The target is a DUF3077 domain-containing protein from Pseudomonas.

Target sequence (residues cited without a prefix): MELRPRRETGLFSLSPGTDAEALMANASEDLLSISVIACDLADDLHGSRRSVALALSRMADGVRLMVEGMLDHIEVRSVKAKP

Starting antibody Fv (heavy chain H: and light chain L:, each numbered sequentially): VH: EVKLVESGGGLVAPGGSLKLSCAASGFDFSDHLMSWVRQTPEKRLEWVAYILLSPGATYYPDTVKGRFTISRDNAKNTLYLQMSSLKSEDTAIYYCIRHSSRSNYWGQGTTLTVSS VL: DVLMTQTPLSLPVSLGDQASISCRSSQTLIVAEGYIPFEWYLQKPGQSPKLLIYRASNRASGVPDRFSGSGSGTDFTLKISRVEAEDLGVYYCFQFLHMPMTFGGGTKLEIK

Structure prediction before any mutation:
């Protein structure tokens, strides 16, 4: 498993030395917020626009589950550390 | 008409377990985020579990993580909260919530008392 | 965790008075212009909380126009232009941008 904390350009950059576990925990929380906000927005929408908002919420859920799975995997590897 | 009816509350000893249910009707249950919020005797409101649209997508604050499990049965329009390792600070009225920006609806609540 | 601080904790009024309730968030709640994941709830005596204001300034279905919400960023205000008996109860603010989602401690609106 390999992590790349920085992208070259764009609106966001990562602080040097940021821990990968902390980055994934923050991403998980942001994905949760995205999911909740997308569902909240769907209540203002009808038809296909509402369907798109609900789809965005489900996509954020899916990505968040992947991130949580990676966090659980990291914790399992940490627990198996040898003396 | 949106209706949420909680049940399953009661008196439980510390360390015990209890499962709450919430029967939902009047809306498309599977299209809504559902949650449990509790109100302590001091009238403080705390969300305790949140279940999203995708299967398995749940969230818990640290105060209940590992002890509480939220689940839903979309075929039965029912939301659940399985609680274990109960503590006196879990004493509260538990509300079933449909989160919706224009008509966020709360059930009437069911009371859990954790006491020796 | 985002702390939601409500003031005052208790607000005694006479019927017909204006009322103003404040909520301060320890972190900003702005996502985009016109979208603020911030809500006001009213819990009347013996009832469960009901949504009053969503997205900081929009009245929920069935809420009278004497209620108005305002604010952005960290400072939010709920105003009632003329208090009626049905408005009495405990008001809570709520944010769902920062996890865990958090409520304010409540403001009790009561007859003087």
């Amino acid at each position: 498993m390999e992590l790349r904390p920085r992208r070259e350009t764009g609106l966001f950059s990562l602080s040097p030395g940021t821990d990968a576990e902390a980055l994934m925990a923050n991403a998980s929380e942001d994905l949760l917020s995205i999911s909740v906000i997308a569902c909240d927005l769907a209540d203002d929408l009808h038809g296909s626009r509402r369907s798109v908002a609900l789809a965005l919420s489900r996509m954020a859920d899916g990505v968040r589950l992947m991130v949580e799975g990676m966090l659980d995997h990291i914790e399992v590897r940490s627990v198996k550390a040898k003396p | 008409e949106v209706k949420l009816v909680e049940s399953g509350g009661g008196l439980v000893a510390p360390g015990g377990s209890l499962k709450l249910s919430c029967a939902a009707s009047g809306f498309d249950f599977s299209d809504h985020l559902m949650s449990w919020v509790r109100q302590t005797p001091e009238k403080r409101l705390e969300w305790v579990a949140y279940i999203l649209l995708s299967p398995g997508a749940t969230y818990y604050p640290d105060t209940v993580k590992g002890r509480f499990t939220i689940s839903r049965d979309n075929a039965k329009n029912t939301l659940y909260l399985q609680m274990s390792s109960l503590k006196s600070e879990d004493t509260a009225i538990y509300y079933c919530i449909r989160h919706s920006s224009r008509s966020n609806y709360w059930g009437q609540g069911t009371t859990l008392t954790v006491s020796s | 965790d985002v702390l939601m601080t409500q003031t005052p904790l208790s607000l005694p009024v006479s019927l017909g008075d204006q009322a103003s309730i404040s909520c301060r968030s320890s972190q900003t709640l702005i996502v985009a212009e016109g979208y603020i994941p911030f809500e006001w709830y009213l819990q009347k005596p013996g009832q469960s909380p009901k949504l009053l204001i969503y997205r900081a300034s929009n009245r929920a279905s069935g809420v009278p126009d004497r209620f108005s919400g305002s604010g952005s960023g960290t400072d939010f205000t709920l105003k009632i232009s003329r208090v009626e008996a049905e408005d009495l109860g405990v008001y809570y603010c709520f944010q769902f941008l920062h996890m865990p989602m958090t409520f304010g401690g409540g403001t009790k609106l009561e007859i003087k």

None of these binders has been made or assayed, so every structure and every effect on binding is a prediction.

The first design combines H:Leu33Gln and H:Ala57Asn, and predicted affinity is higher. In CDR-H1, the leucine rests against Val36, whereas the glutamine hydrogen-bonds to Ser35 and Ser57 and reaches Cys39. In CDR-H2, the alanine touches only Asp61, while the asparagine bonds to the Asp61 backbone and Arg64 and meets Leu65. Both amides find polar partners, which plausibly outweighs the hydrogen bonds that H:Ser54 loses. This design becomes the template, the best so far and the basis for further replacements.

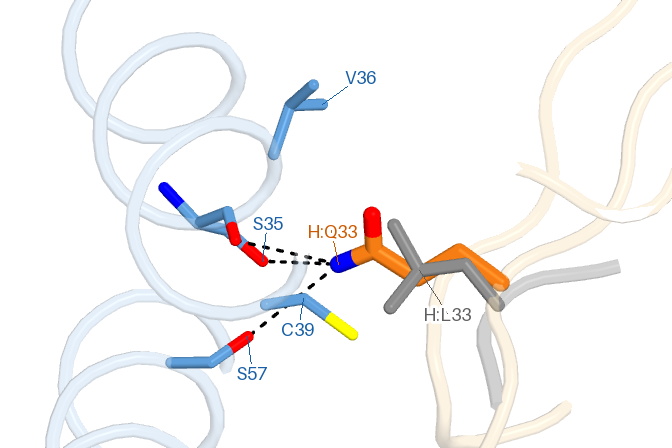
H:Leu33Gln beside target Ser35, Val36, Cys39 and Ser57, with the old side chain gray, the new one orange and target residues blue. These views use one predicted model apiece and draw its polar contacts as dashes; the text counts only contacts that most of the models share.

With H:Ser100Ala and L:Met99Phe, the modelled interaction gets stronger. The CDR-H3 serine's hydrogen bond to Asp43 gives way to simple contact through alanine. In CDR-L3, phenylalanine keeps the methionine's contacts with Leu32 and Val36 but leaves Ser33. A rigid ring may suit this hydrophobic patch, although either replacement could account for the gain. Both are carried into the template.

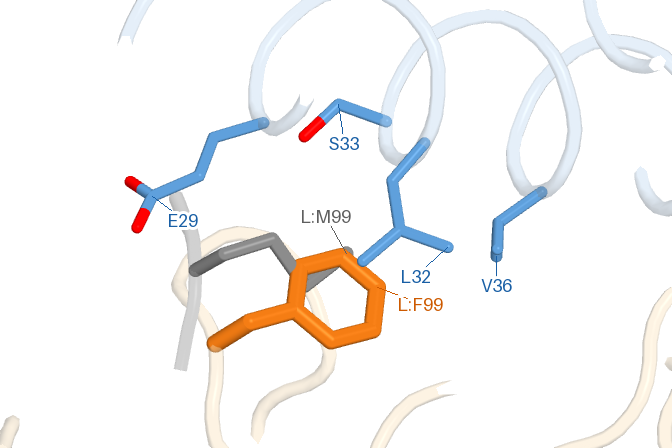
L:Met99Phe with target Glu29, Leu32, Ser33 and Val36.

H:Gln33Leu, H:Asn57Ala and L:Phe99Met together give much lower predicted affinity. These reversions remove the side-chain hydrogen bonds to Ser35, Ser57 and Arg64 and take the ring away from Leu32 and Val36. Only H:Ala100 remains of the earlier changes, and it evidently cannot sustain the improvement alone. The template stays as it is.

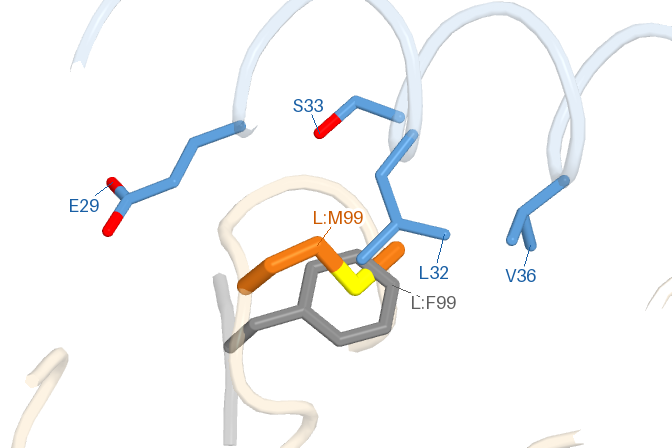
L:Phe99Met with target Glu29, Leu32, Ser33 and Val36.

The next design carries H:Ser30Gln, L:Leu97Val and L:Phe99Met, and its modelled interaction is weaker. H:30 and L:97 bond to Arg58 and Ser33, respectively, through their backbones, and both bonds survive. Methionine touches more of the target than phenylalanine does, adding Glu29 and Ser33, while H:Asn57 loses some contact with Arg64. The contacts offer no clear cause, and the replacements are dropped.

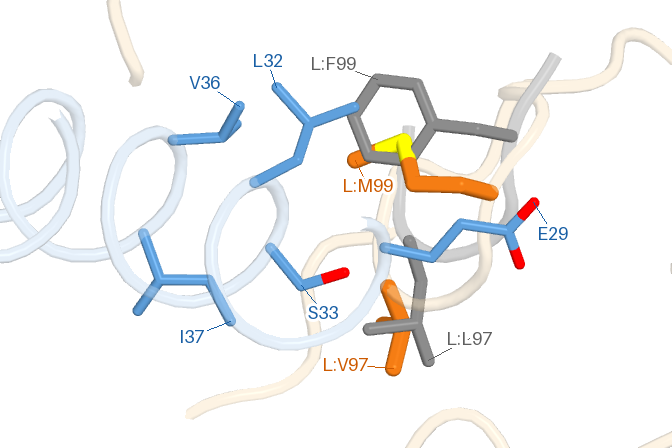
L:Phe99Met and L:Leu97Val near target Glu29, Leu32, Ser33, Val36 and Ile37.

After H:Tyr59His and H:Arg102Asp, predicted affinity is far lower. Histidine keeps the tyrosine's contact with Leu32 and adds a hydrogen bond to Arg64. In CDR-H3, however, the arginine's salt bridge to Asp44 and backbone bond to Asp43 vanish, and the aspartate finds no lasting partner. H:53 and H:54 also lose backbone bonds to Asp61. Reversing a charge beside an acidic patch is the likelier cause. Neither replacement is kept.

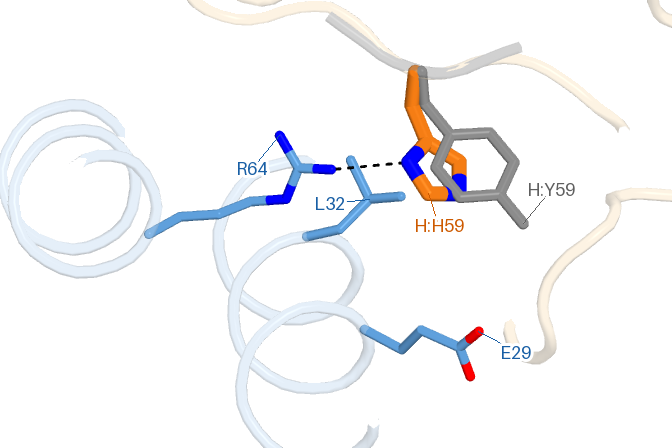
H:Tyr59His with target Glu29, Leu32 and Arg64.

Pairing H:Gln33Tyr with H:Thr58Glu weakens the modelled interaction. Tyrosine still lies against Val36 and Cys39, but it makes none of the glutamine's hydrogen bonds to Ser35 and Ser57. The backbone bond from H:58 to Arg64 is unaffected. This suggests that filling the space at H:33 is no substitute for pairing with the serines, and the template keeps its glutamine and threonine.

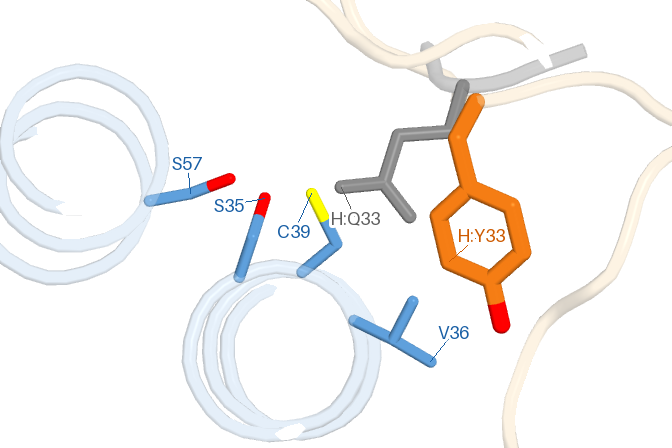
H:Gln33Tyr with target Ser35, Val36, Cys39 and Ser57.

H:Tyr50Ile with L:Arg55Lys leaves predicted affinity about the same. Isoleucine only grazes Val36, which the tyrosine contacts well. In CDR-L2, lysine holds the salt bridge to Asp44 but lacks the arginine's links to Asp40, which H:Ala100 now touches. Retaining the positive charge may be enough here. With no gain, the template is unchanged.

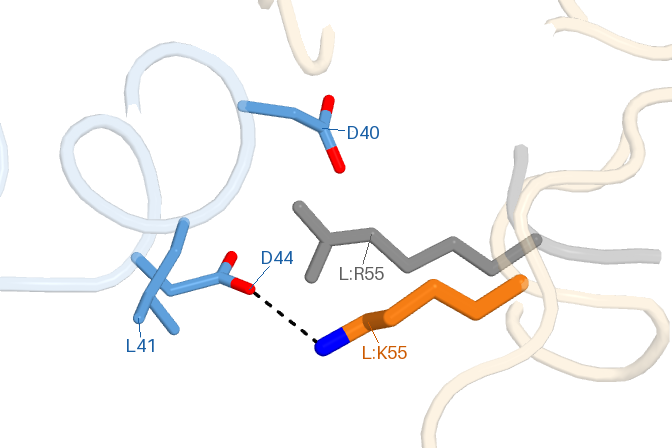
L:Arg55Lys with target Asp40, Leu41 and Asp44.

The modelled interaction is also little changed by H:Gly56Glu and H:Ser101Gly. Glutamate reaches Leu65, which glycine scarcely meets. H:101 loses its side-chain hydrogen bond to Asp40 but keeps the backbone one, and L:Glu39 sits close to the like charge of Asp40. Either these effects are small or they cancel, and the design is set aside.

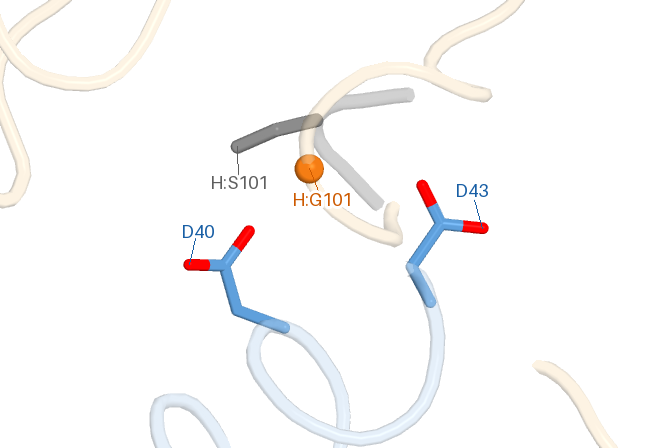
H:Ser101Gly with target Asp40 and Asp43.

A design with H:Ser54Arg and L:Tyr35His has much lower predicted affinity. Arginine bonds to the Arg58 backbone and touches Asp61 and Gly62, but it gives up the serine's side-chain bond to Asp61 without forming a salt bridge. Neighbouring H:Asn57 loses close contact with Asp61 and Arg64. In CDR-L1, histidine keeps the hydrogen bond to Asp40 but no longer covers Ile37. Crowding in CDR-H2 and poorer burial at L:35 could each contribute. Both replacements are discarded.

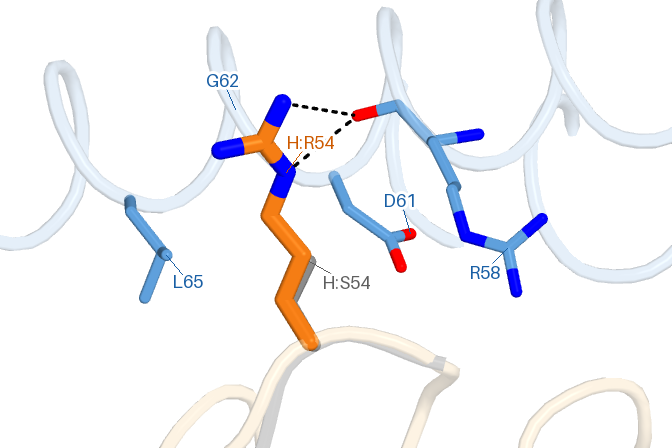
H:Ser54Arg with target Arg58, Asp61, Gly62 and Leu65.

When H:Asn57Pro is combined with L:Phe99Leu, the modelled interaction is far weaker. The complex cannot be placed reliably, so the new contacts are unknown. In the template, the asparagine engages Asp61, Arg64 and Leu65, and the phenylalanine covers Leu32 and Val36. Proline lacks the side-chain amide and restricts the backbone, so it may distort CDR-H2. The template stands.

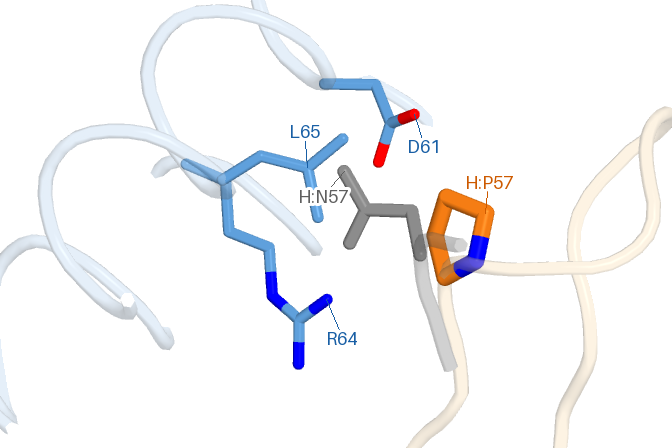
H:Asn57Pro with target Asp61, Arg64 and Leu65.

H:Leu53Lys and L:Tyr35Phe lower predicted affinity sharply. Again the binder's position is too uncertain to read contacts from. The template's leucine lies against Cys39 and Arg58, where lysine would bring a positive charge close to another. Phenylalanine lacks the hydroxyl that the tyrosine can offer Asp40. Either change might be costly, and neither is adopted.

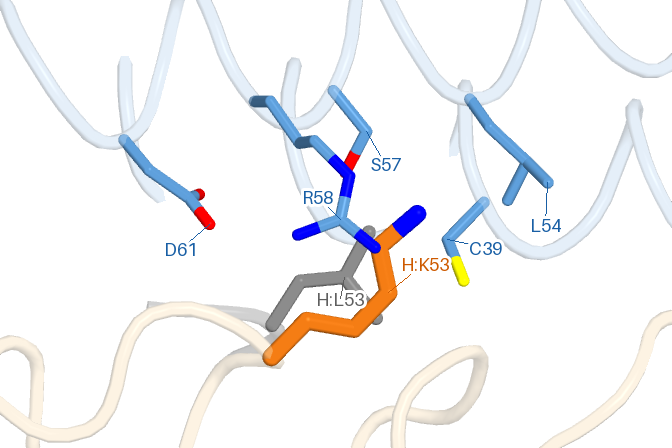
H:Leu53Lys, laid onto the template's pose, with target Cys39, Leu54, Ser57, Arg58 and Asp61.

Making H:Ser54Gly, L:Arg55Met and L:Met101Phe at once leaves the modelled interaction much weaker. No dependable binding arrangement emerges. Methionine cannot form the arginine's salt bridges to Asp40 and Asp44, glycine leaves no side chain against Asp61, and phenylalanine adds bulk where L:Met101 meets Val36. The lost charge is a reasonable suspect, given that lysine is tolerated, but it is not isolated. The design is dropped.

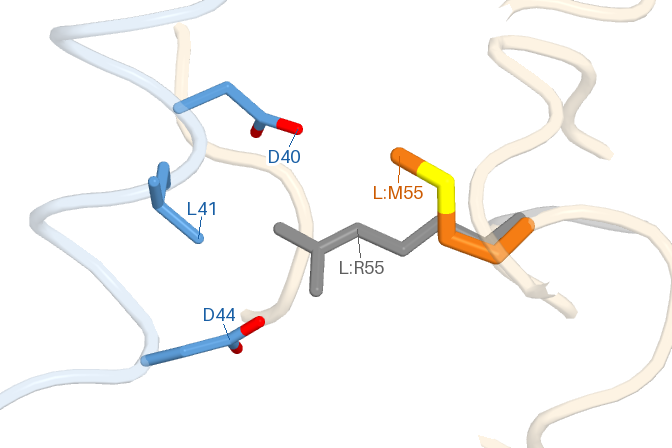
L:Arg55Met, laid onto the template's pose, with target Asp40, Leu41 and Asp44.

For H:Gly56Leu plus L:Phe99Leu, predicted affinity is essentially unchanged. The leucine at H:56 gains contact with Leu65, while the one at L:99 keeps Leu32 and trades Val36 for Glu29. An aromatic ring at L:99 therefore seems optional, at least in this pairing, which points to proline as the main problem in the earlier H:Asn57Pro design. The template is retained.

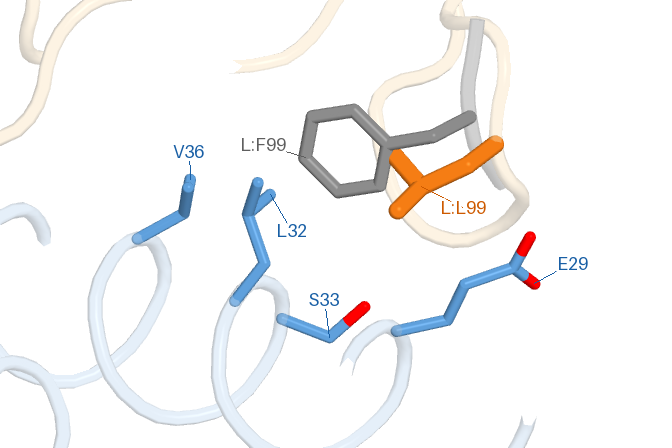
L:Phe99Leu with target Glu29, Leu32, Ser33 and Val36.

The modelled interaction gets weaker with H:Gln33Leu and H:Thr58Ile. Leucine touches only Val36, giving up Cys39 and the hydrogen bonds to Ser35 and Ser57. Isoleucine preserves the backbone bond to Arg64, as glutamate does. The lost glutamine bonds are the most direct explanation, though an effect of replacing the threonine cannot be excluded. Neither change goes forward.

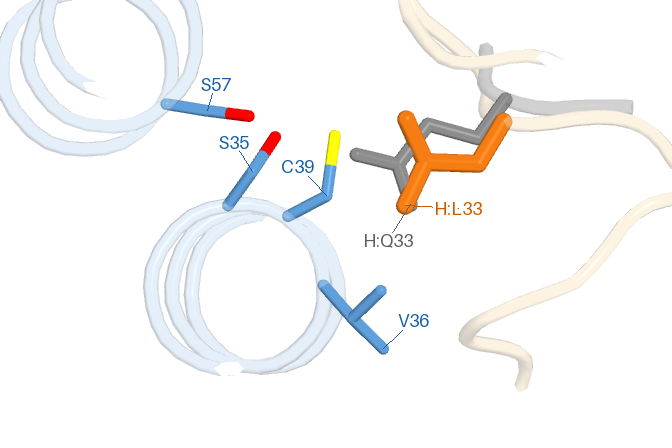
H:Gln33Leu with target Ser35, Val36, Cys39 and Ser57.

Combining H:His32Tyr, H:Gln33Leu and H:Asn57Ala yields lower predicted affinity. Histidine merely brushes Arg50, and tyrosine adds only a faint contact with Asp43. Leucine again forfeits the bonds to the serines, and alanine stays near Asp61 and Leu65 without hydrogen-bonding to Asp61 or Arg64. The amides appear to matter even with L:Phe99 present, and the template is left alone.

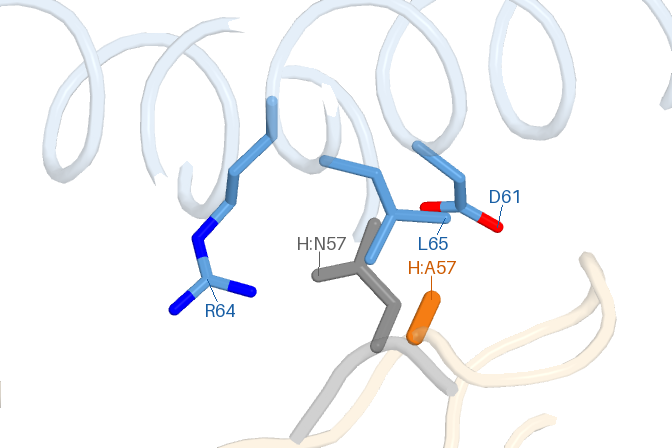
H:Asn57Ala with target Asp61, Arg64 and Leu65.

With H:Asp31Glu, H:Leu52Phe and H:Ser54Ile, the modelled interaction gets stronger. The longer acid at H:31 shifts its salt bridge from Arg58 to Arg50 and still touches Leu54. Phenylalanine adds Ser35 and Val36 to the leucine's contacts with Leu32 and Asp61. Isoleucine loses the serine's side-chain bond to Asp61 but keeps the backbone bond and leans against Arg58, while H:Asn57 now bonds to the side chain of Asp61 instead of its backbone. Fuller burial of the helical surface may explain the gain, though no single replacement can be credited. All three enter the template.

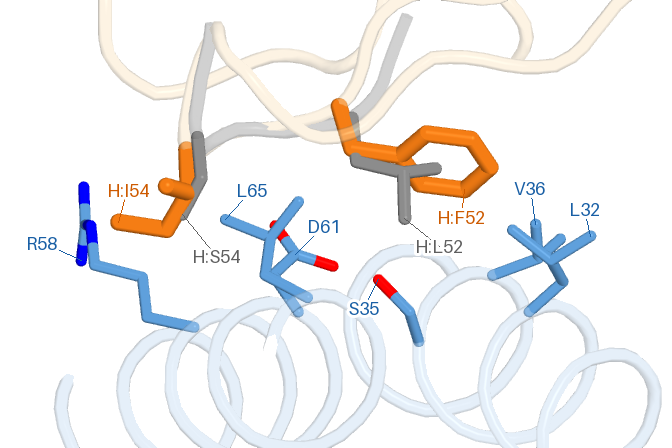
H:Leu52Phe and H:Ser54Ile with target Leu32, Ser35, Val36, Arg58, Asp61 and Leu65.

On this template, H:Ser101Gly and L:Phe38Leu make little difference to predicted affinity. Glycine again keeps the backbone bond to Asp40, and H:Ala100 loses contact with Asp43. Neither residue at L:38 engages the target consistently. The serine hydroxyl, now removed in two different settings, appears dispensable, but the design offers no advantage and is not kept.

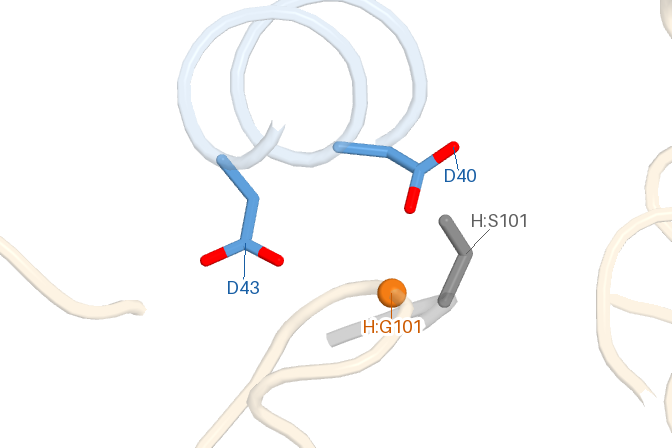
H:Ser101Gly with target Asp40 and Asp43.

L:Tyr35Thr together with L:Leu97Asn lowers predicted affinity. Threonine seems too short to do the tyrosine's work, losing both the Ile37 contact and the hydrogen bond to Asp40. With asparagine at L:97, the backbone bond to Ser33 fades to a marginal contact. Both losses probably loosen the light chain's hold, and the template is unchanged.

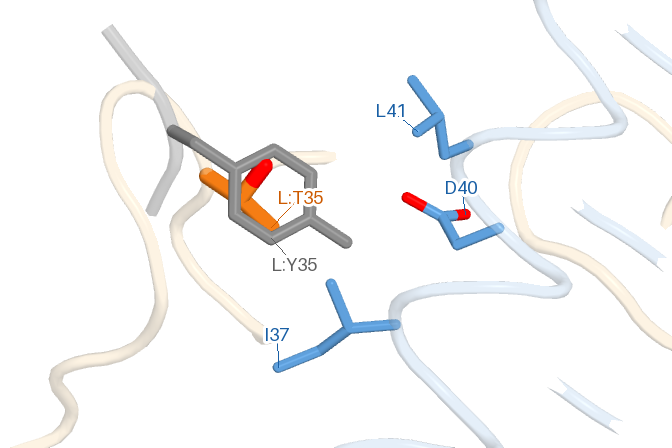
L:Tyr35Thr with target Ile37, Asp40 and Leu41.

The best design overall is the one that introduces H:Glu31, H:Phe52 and H:Ile54, on top of H:Gln33, H:Asn57, H:Ala100 and L:Phe99. Its interface is modelled with confidence, and its predicted affinity is far higher than that of the starting Fv.

Final sequence: VH: EVKLVESGGGLVAPGGSLKLSCAASGFDFSEHQMSWVRQTPEKRLEWVAYIFLIPGNTYYPDTVKGRFTISRDNAKNTLYLQMSSLKSEDTAIYYCIRHASRSNYWGQGTTLTVSS VL: DVLMTQTPLSLPVSLGDQASISCRSSQTLIVAEGYIPFEWYLQKPGQSPKLLIYRASNRASGVPDRFSGSGSGTDFTLKISRVEAEDLGVYYCFQFLHFPMTFGGGTKLEIK

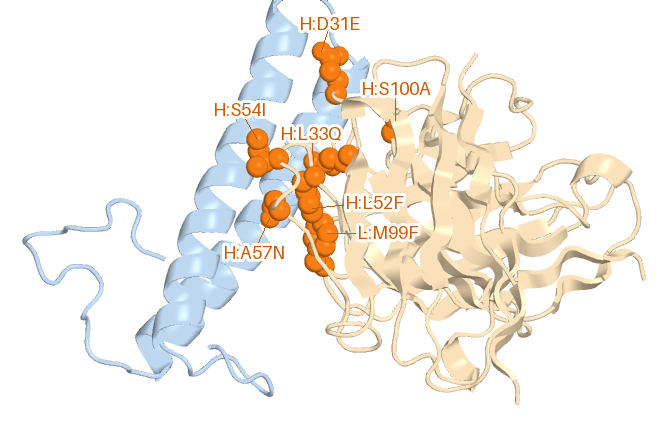
The final complex, with the target pale blue, the binder pale orange and side chains that differ from the start as orange spheres.

The predictions favor a binder that matches the mixed chemistry of this helical surface, with the caveat that every replacement is judged alongside others. They favor amides at H:33, facing Ser35 and Ser57, and at H:57, facing Asp61 and Arg64. Around Leu32 and Val36 they favor large hydrophobic side chains, with phenylalanine at H:52 and L:99, although leucine can serve at L:99. Leucine at H:53 and isoleucine at H:54 fit against Arg58, and glutamate at H:31 pairs with Arg50.

The acidic patch of Asp40, Asp43 and Asp44 appears to call for positive charge at H:102 and L:55, while accepting small residues at H:100 and H:101. Tyrosine at L:35 both covers Ile37 and bonds to Asp40, and every design that replaces it has lower predicted affinity. H:56 tolerates varied side chains without benefit.

The predictions argue against an acid at H:102, an uncharged residue at L:55, leucine or tyrosine at H:33, alanine or proline at H:57, glycine at H:54, and basic side chains at H:53 or H:54.